# A Nanobody Against a Bacterial Diguanylate Cyclase

The starting design is a 124-residue nanobody that lays CDR3 along a strand of a bacterial diguanylate cyclase, with CDR1 resting on a neighboring helix. All structures and binding effects here are computed, not measured.

Target sequence: MVARFGGEEFIILSVDNLKENSIAFAERIRKSIENLHIIQNYKITISIGVTLYKKDKNMNELVKEADIALYKAKQNGRNQVLMNE

Starting nanobody: QVQLVESGGGLVQAGGSLRLSCAASRRLSSSITVAWFRQAPGKEREFVAKIEVGGDTTTYGDSVKGRFTISRDNAEYLVYLQMDSLKPEDTAVYYCAAAYGYGKLTYPELYKYWGQGTQVTVSS

A model of the two together, with the target as the first chain:
């Protein structure tokens, strides 16, 4: 039997520059995954790093910013959404 | 940026109560989590309680569950920590902290904004 525990890697890039919308969307995804574990008797969670679009940064730079937040979330307990400002 | 200022600390006898306040320099948005941490001399910061502003979801550390209550005001500038049935072990500097994020958020490293701390001393 194989059991998997831990988080998955997801990055969200928001183009509307609204922190509330981006974090709310990420939290909705995180909660949906968290709730699945009850049905299957496996504990599965994800962590999500979030950044807002910035006009002076290219896509690679924006992905790197979100990845910093994701890395923090994973290294500090997983199962959480964090924005890198 | 968010600036945080704690108040309400002091000296209290064991079994007593205190209410701490955390005042934000601006209205706390629905994307913010505010937490209380505490640090006794020579120890690491310990998670006490947090509130997710958007949904009022609260979480407590095991050592304070049932005795402490975290809440916020309707204007979204204040977060409170009501501390009842205080014990000498609760003696510490209490810090208010904030982050843009939701979920577990029980580690201090996840919080970007911090107050200066307020001393709580519980005498036996």
């Amino acid at each position: 039997m194989v059991a998997r525990f831990g988080g998955e890697e997801f990055i969200i890039l928001s183009v509307d520059n609204l922190k509330e919308n981006s974090i709310a969307f990420a939290e909705r995804i995180r909660k949906s995954i968290e709730n699945l574990h009850i049905i299957q008797n496996y504990k599965i969670t994800i962590s999500i790093g979030v950044t807002l679009y910035k006009k002076d940064k290219n896509m690679n730079e924006l992905v790197k910013e979100a990845d910093i937040a994701l890395y923090k979330a994973k290294q500090n307990g997983r199962n959480q959404v964090l924005m890198n400002e | 940026q968010v600036q945080l200022v704690e108040s309400g600390g002091g000296l209290v006898q064991a079994g007593g109560s205190l209410r701490l306040s955390c005042a934000a320099s601006r209205r706390l948005s629905s994307s913010i989590t505010v937490a209380w941490f505490r640090q006794a001399p020579g120890k690491e910061r310990e998670f006490v309680a947090k509130i997710e502003v958007g949904g009022d979801t609260t979480t407590y550390g095991d050592s304070v569950k049932g005795r402490f209550t975290i809440s916020r005001d309707n204007a979204e500038y204040l977060v409170y920590l009501q501390m009842d049935s205080l014990k000498p072990e609760d003696t510490a500097v209490y810090y208010c902290a904030a982050a843009y994020g939701y979920g577990k958020l029980t580690y201090p490293e996840l919080y970007k904004y911090w107050g200066q701390g307020t001393q709580v001393t519980v005498s036996s």

Numbering is sequential along each chain, with no antibody scheme. Target residues are marked as such; all others are the binder's.

Y100, Y102 and K104 form backbone-to-backbone hydrogen bonds with target M83, V81 and N79, respectively, and the L105 backbone bonds to target Q80. Y107 and L110 lean on target N76, while Y113 hydrogen-bonds to target E85. In CDR1, S29 and S31 meet target E20. E52 in CDR2 lies near the like charge of target E27.

Each trial modifies the incumbent, the best design so far, and is compared with it.

## CDR3 along the target's strand and loop

Problem 1. Is Y100M/L105F predicted to bind more strongly or more weakly than the incumbent?

Solution. Much more weakly. Y100 packs against target K19, I23, M83 and E85, and L105 sits at target Q80. With a flexible methionine and a bulkier phenylalanine in their places, no reliable pose emerges, so contacts cannot identify the cause.

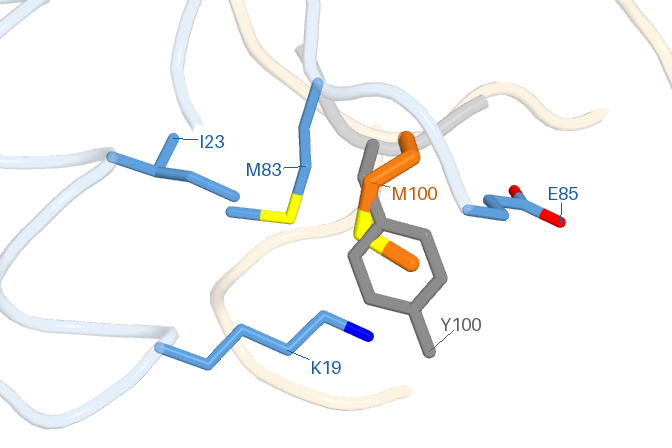
Y100M beside target K19, I23, M83 and E85, with the old side chain gray, the new one orange and target residues blue. In every panel, a dashed line is a polar contact in that particular model; the text counts only contacts that most of the models share.

Problem 2. What is the predicted binding consequence of G103S/L110G?

Solution. Decline, and a steep one. G103 only grazes the target, while L110 rests on target K72 and N76. The variant has no dependable pose. Serine may restrict the loop's backbone, or glycine at 110 may remove useful packing.

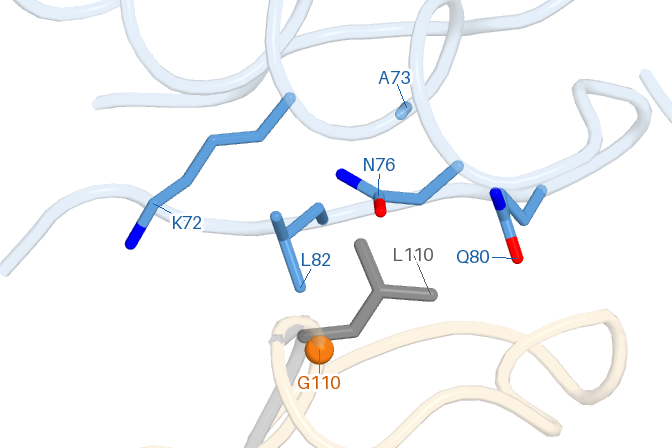
L110G overlaid on the incumbent's pose, near target K72, N76 and L82.

Problem 3. Is G101I/L110E bad news for predicted binding?

Solution. Yes, very bad news. G101 skims target I23, V81 and L82, where a branched side chain may not fit. Glutamate puts a charge where leucine supplies nonpolar packing. The pose becomes uncertain, so both explanations are inferences.

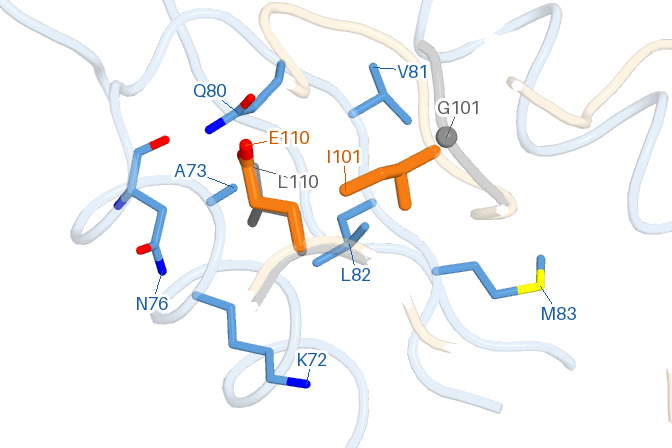
G101I/L110E overlaid on the incumbent's pose, near target K72, N76, V81 and L82.

Problem 4. Make a call on Y100R/K104G: keep, cut or indifferent?

Solution. Cut; predicted binding worsens sharply, and the variant cannot be placed with confidence. Arginine would bring positive charge toward target K19. Glycine removes the side chain that lies on target G77 and may loosen the backbone paired with target N79.

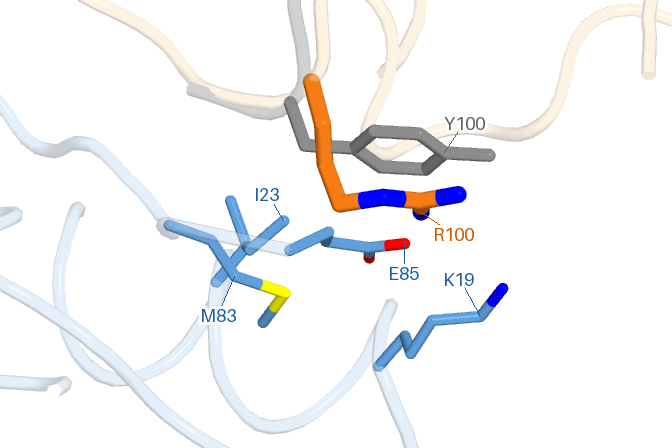
Y100R beside target K19, I23, M83 and E85.

Problem 5. True or false: Y107K/L110E is predicted to cost the binder some binding.

Solution. True, much is lost. Both original residues pack on target N76, and both give way to charged ones. No trustworthy pose results, but this patch may prefer uncharged partners.

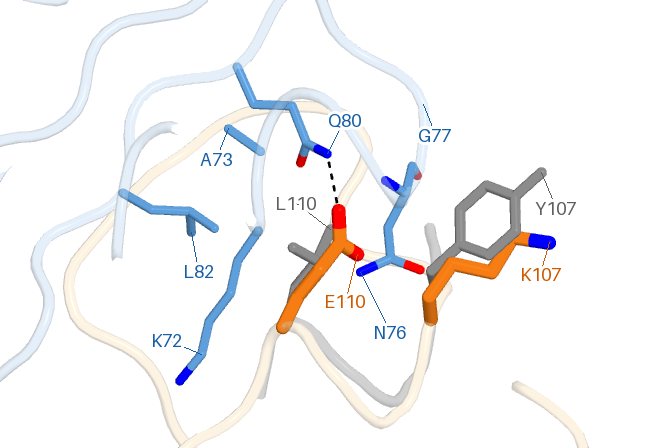
Y107K/L110E near target K72, N76, G77 and L82.

## The target's helix and the patch beside it

Problem 6. Is S31Y/Y100M a stronger or weaker predicted binder than the incumbent?

Solution. Neither; it is about on par, and the incumbent stays. Y31 keeps serine's contacts with target E20 and I23 and reaches target K19. M100 keeps the backbone bond but leaves target K19 and I23, and Y113 loses its bond to target E85. Gains and losses may cancel. Since Y100M is tolerated here, suspicion in trial 1 shifts toward L105F.

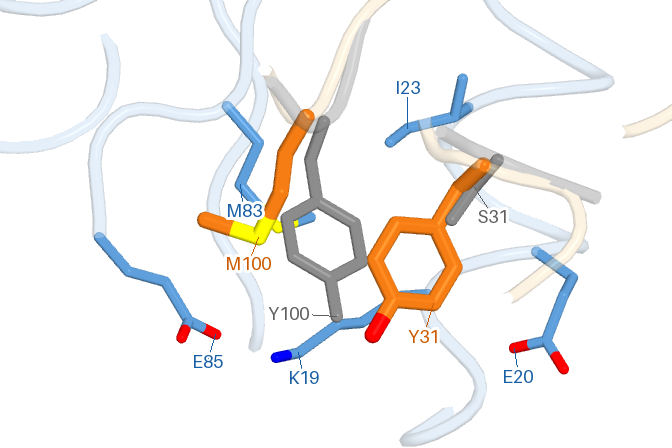
S31Y/Y100M beside target K19, E20, I23, M83 and E85.

Problem 7. What verdict describes the predicted effect of Y102K/E109Q on binding?

Solution. Improvement, and this becomes the incumbent. K102 retains the backbone bond to target V81 and the packing on target E27, and adds target I23. Its positive charge plausibly suits target E27 and offsets nearby E52, though no salt bridge appears. Q109, like the glutamate before it, hardly meets target K72 and N76. Elsewhere, S31 gains target K19 and Y107 gains target G77. The credit belongs to the pair.

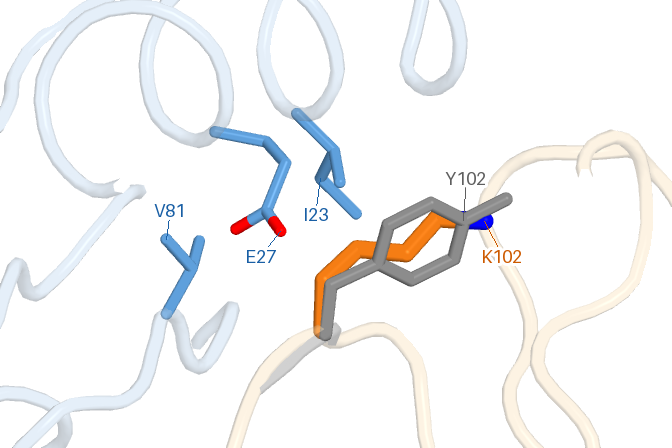
Y102K beside target I23, E27 and V81.

Problem 8. Does S31L/L105P spell bad news for predicted binding?

Solution. Yes, severely so, with no credible pose. Leucine adds bulk where S31 meets target K19, E20 and I23, although the larger tyrosine is tolerated in trial 6. Proline is the likelier culprit: it lacks an amide hydrogen and constrains a backbone that bonds to target Q80.

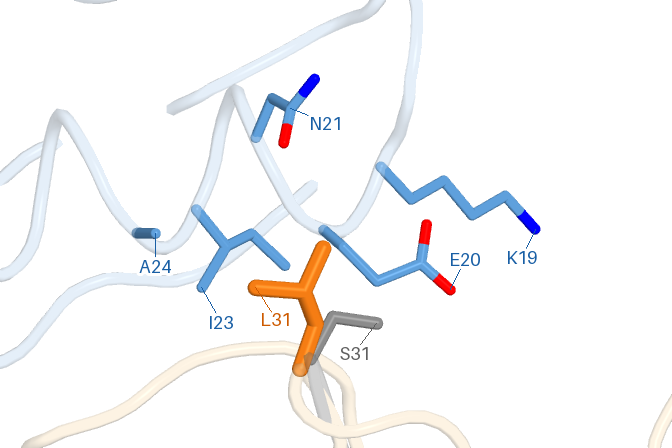
S31L overlaid on the incumbent's pose, near target K19, E20 and I23.

Problem 9. Keep, cut or indifferent: what is the call on Y100H/L110V?

Solution. Keep; predicted binding improves, making this the incumbent. H100 holds target K19 and M83, backbone bond included, but gives up target I23 and E85. V110 stays on target N76 and trades target K72 for the nonpolar target L82. K104 and L105 now pack on target Q80, and Q109 on target N76, while Y113 loses its bond to target E85. The smaller side chains may let CDR3 settle closer.

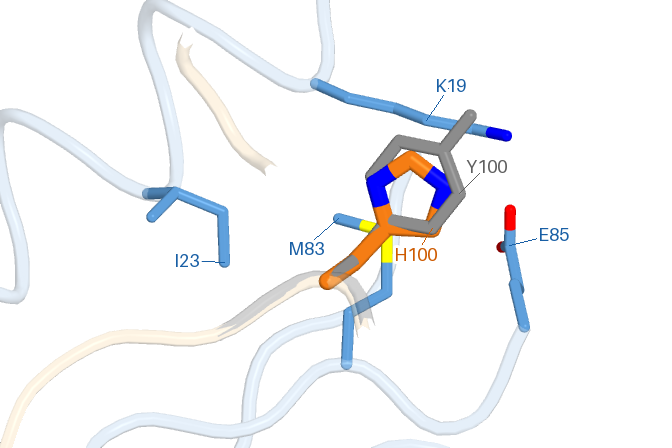
Y100H beside target K19, I23, M83 and E85.

## The CDR3 side chains facing the target

Problem 10. True or false: H100T/Y107H is expected to sacrifice some binding.

Solution. True, binding is predicted to fall. T100 leaves target K19 but gains target I23 and a hydrogen bond to target E85. H107 bonds to target N76 but no longer covers target G77. The new hydrogen bonds apparently do not repay the lost packing.

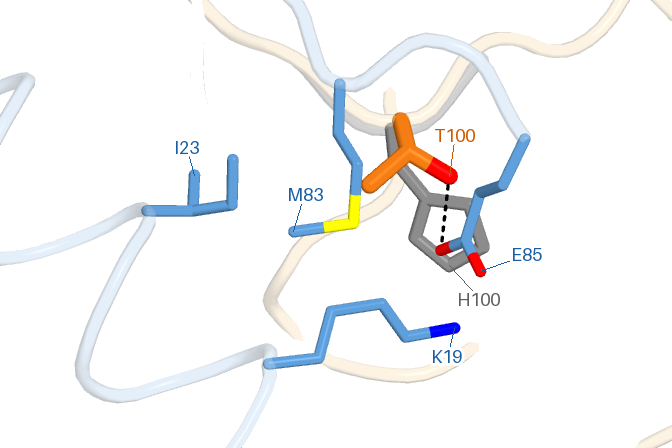
H100T beside target K19, I23, M83 and E85.

Problem 11. Does K102Y/K112F give stronger or weaker predicted binding?

Solution. Weaker. Y102 keeps lysine's contacts with target I23, E27 and V81, and F112 packs on target E85 as K112 does. Contacts alone do not explain the drop, but each replacement removes a positive charge beside a target glutamate.

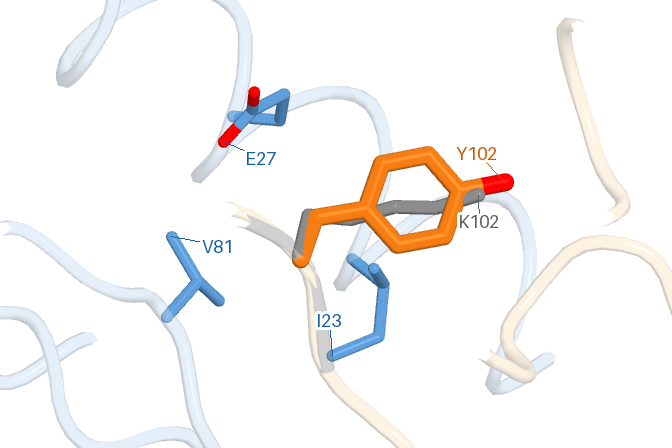
K102Y beside target I23, E27 and V81.

Problem 12. Sum up the modelled binding consequence of L105I/Y107S.

Solution. Decline, by a wide margin. I105 still touches target Q80 but loses the backbone bond to it and the packing on target L82. S107 bonds to target N76 and uncovers target G77. K104 shifts, exchanging packing on target G77 and Q80 for packing on target N79 and a backbone bond to target Q80, and H100 leaves target K19. Branching near the backbone at 105, or losing the ring at 107, may unseat the loop.

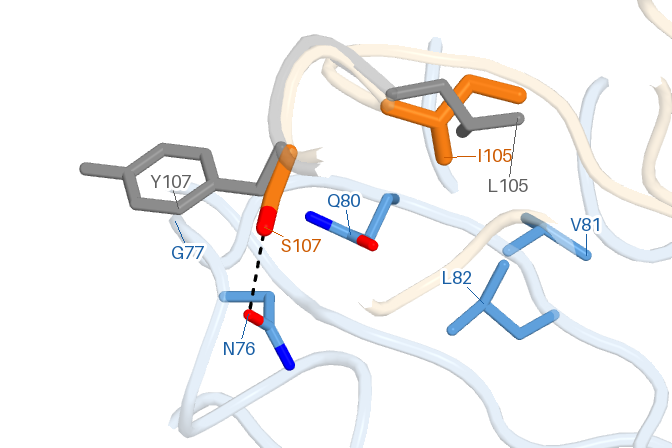
L105I/Y107S beside target N76, G77, Q80 and L82.

Problem 13. Should G101W/Y107S count as bad news for predicted binding?

Solution. Yes, very much so; no convincing pose is found. Tryptophan probably overfills the space by target I23, V81 and L82, while serine removes the ring lying on target N76 and G77.

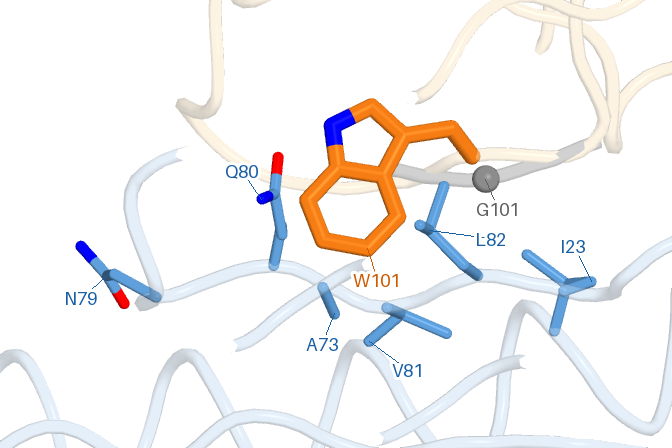
G101W overlaid on the incumbent's pose, near target I23, V81 and L82.

## CDR1, CDR3 and the edges of the site

Problem 14. What is the verdict on I32L/A99V: keep, cut or indifferent?

Solution. Keep; modelled binding improves, and the variant takes over as incumbent. Position 32 has no steady target contact before or after, and V99 merely brushes target L82, which alanine does not reach. H100 regains target E85 and Y113 its hydrogen bond there, while Q109 leaves target N76. The benefit may be indirect, through better support of the loops.

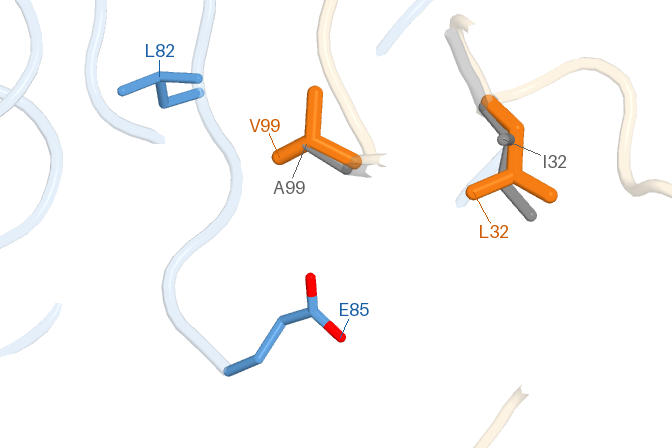
I32L/A99V with target L82 and E85.

Problem 15. True or false: H100R/K102Y would lower predicted binding.

Solution. True, some is lost. R100 keeps histidine's contacts and adds a salt bridge to target E85, but sits close to the like charge of target K19. Y102 preserves lysine's contacts while again removing the charge near target E27. Either cost could outweigh the bridge.

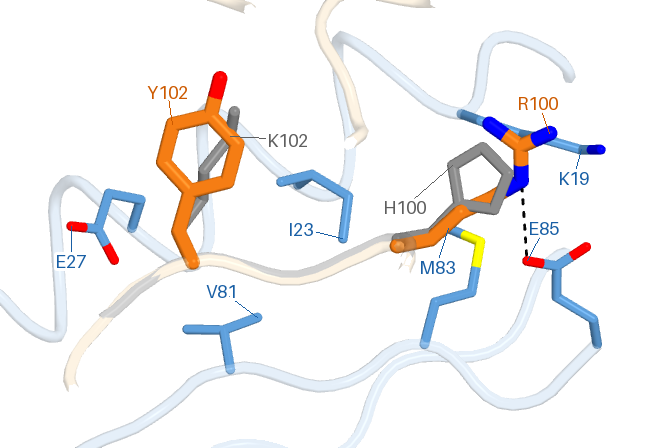
H100R/K102Y beside target K19, E27, M83 and E85.

Problem 16. Is S31T/L105F expected to be stronger or weaker than the incumbent?

Solution. Far weaker, with no reliable pose. Threonine adds just a methyl group near target K19, E20 and I23. Phenylalanine may crowd the contact with target Q80; it also features in the large loss of trial 1, though never alone.

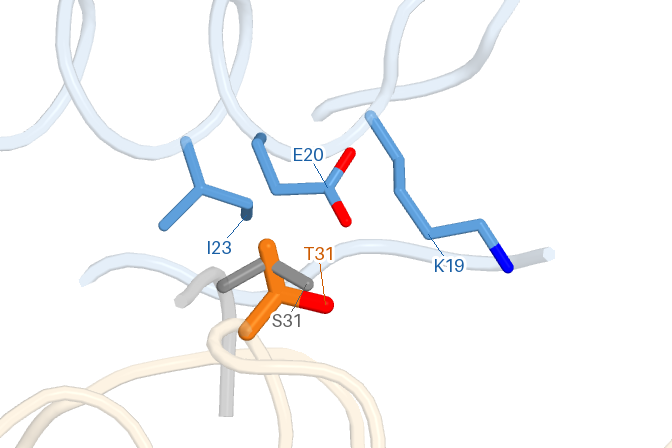
S31T beside target K19, E20 and I23.

Problem 17. How does predicted binding respond to H100M/K102M?

Solution. Decline. Both backbone bonds survive, but M100 swaps target K19 for target I23, and S31 also loses target K19. M102 matches lysine's packing without its charge, again suggesting that charge matters near target E27.

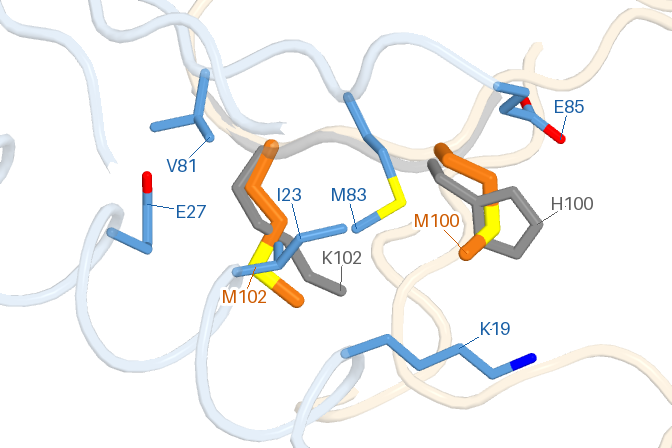
H100M/K102M beside target K19, I23, E27 and M83.

Problem 18. Is S30A/K104R unwelcome news for predicted binding?

Solution. Yes, it is a setback. A30 packs on target E20, which serine only grazes. R104 keeps lysine's packing on target G77 and Q80 and the backbone bond to target N79. These contacts do not account for the loss.

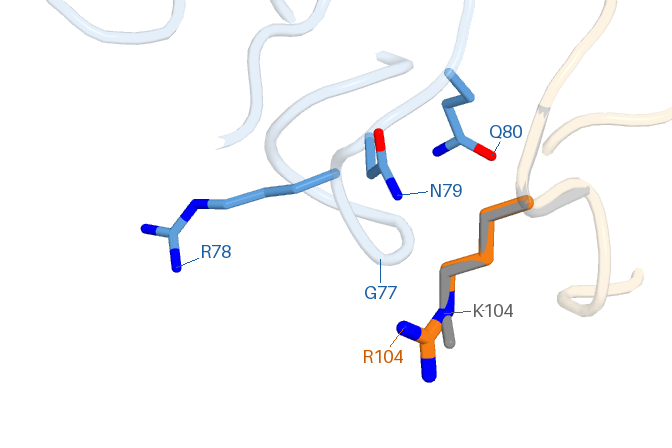
K104R beside target G77, R78, N79 and Q80.

Problem 19. Give a call on S30R/G101I: keep, cut or indifferent?

Solution. Cut; predicted binding drops steeply and the pose is unresolved. Arginine could in principle complement target E20, but isoleucine again puts bulk into the seemingly narrow space by target I23, V81 and L82.

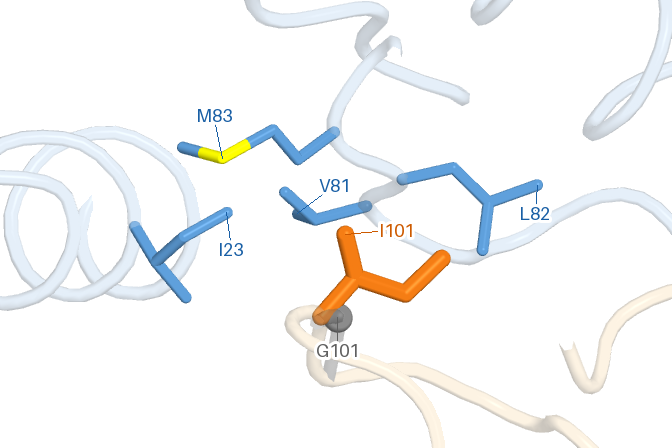
G101I overlaid on the incumbent's pose, near target I23, V81 and L82.

## What this target wants

The best design comes from trial 14 and carries I32L/A99V/Y100H/Y102K/E109Q/L110V. It is predicted to bind far better than the start, with a confidently modelled interface.

Final nanobody: QVQLVESGGGLVQAGGSLRLSCAASRRLSSSLTVAWFRQAPGKEREFVAKIEVGGDTTTYGDSVKGRFTISRDNAEYLVYLQMDSLKPEDTAVYYCAAVHGKGKLTYPQVYKYWGQGTQVTVSS

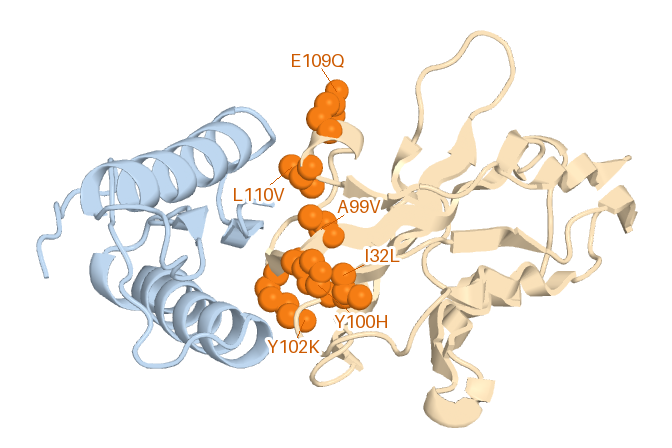
The final complex, with the target pale blue, the binder pale orange and side chains that differ from the start as orange spheres.

The predictions favor a CDR3 whose backbone bonds to target M83, V81, N79 and Q80 through positions 100, 102, 104 and 105. Because replacements come in pairs, the side-chain preferences are inferences.

The favored design has a compact histidine at 100, between target K19 and E85, and a positive lysine at 102 beside target E27. Lysine at 104 and tyrosine at 107 cover the loop around target N76 and G77, with leucine at 105 on target Q80. A modest nonpolar valine at 110 reaches target L82. At the edges, S29 and S31 hold the helix, K112 and Y113 meet target E85, and L32 and V99 may brace the loops.

The predictions argue against bulk at G101, replacing L105, removing the ring or shrinking it at 107, glycine or glutamate at 110, and losing the charge at 102. An added hydrogen bond or salt bridge is no guarantee of better predicted binding when packing or charge balance suffers.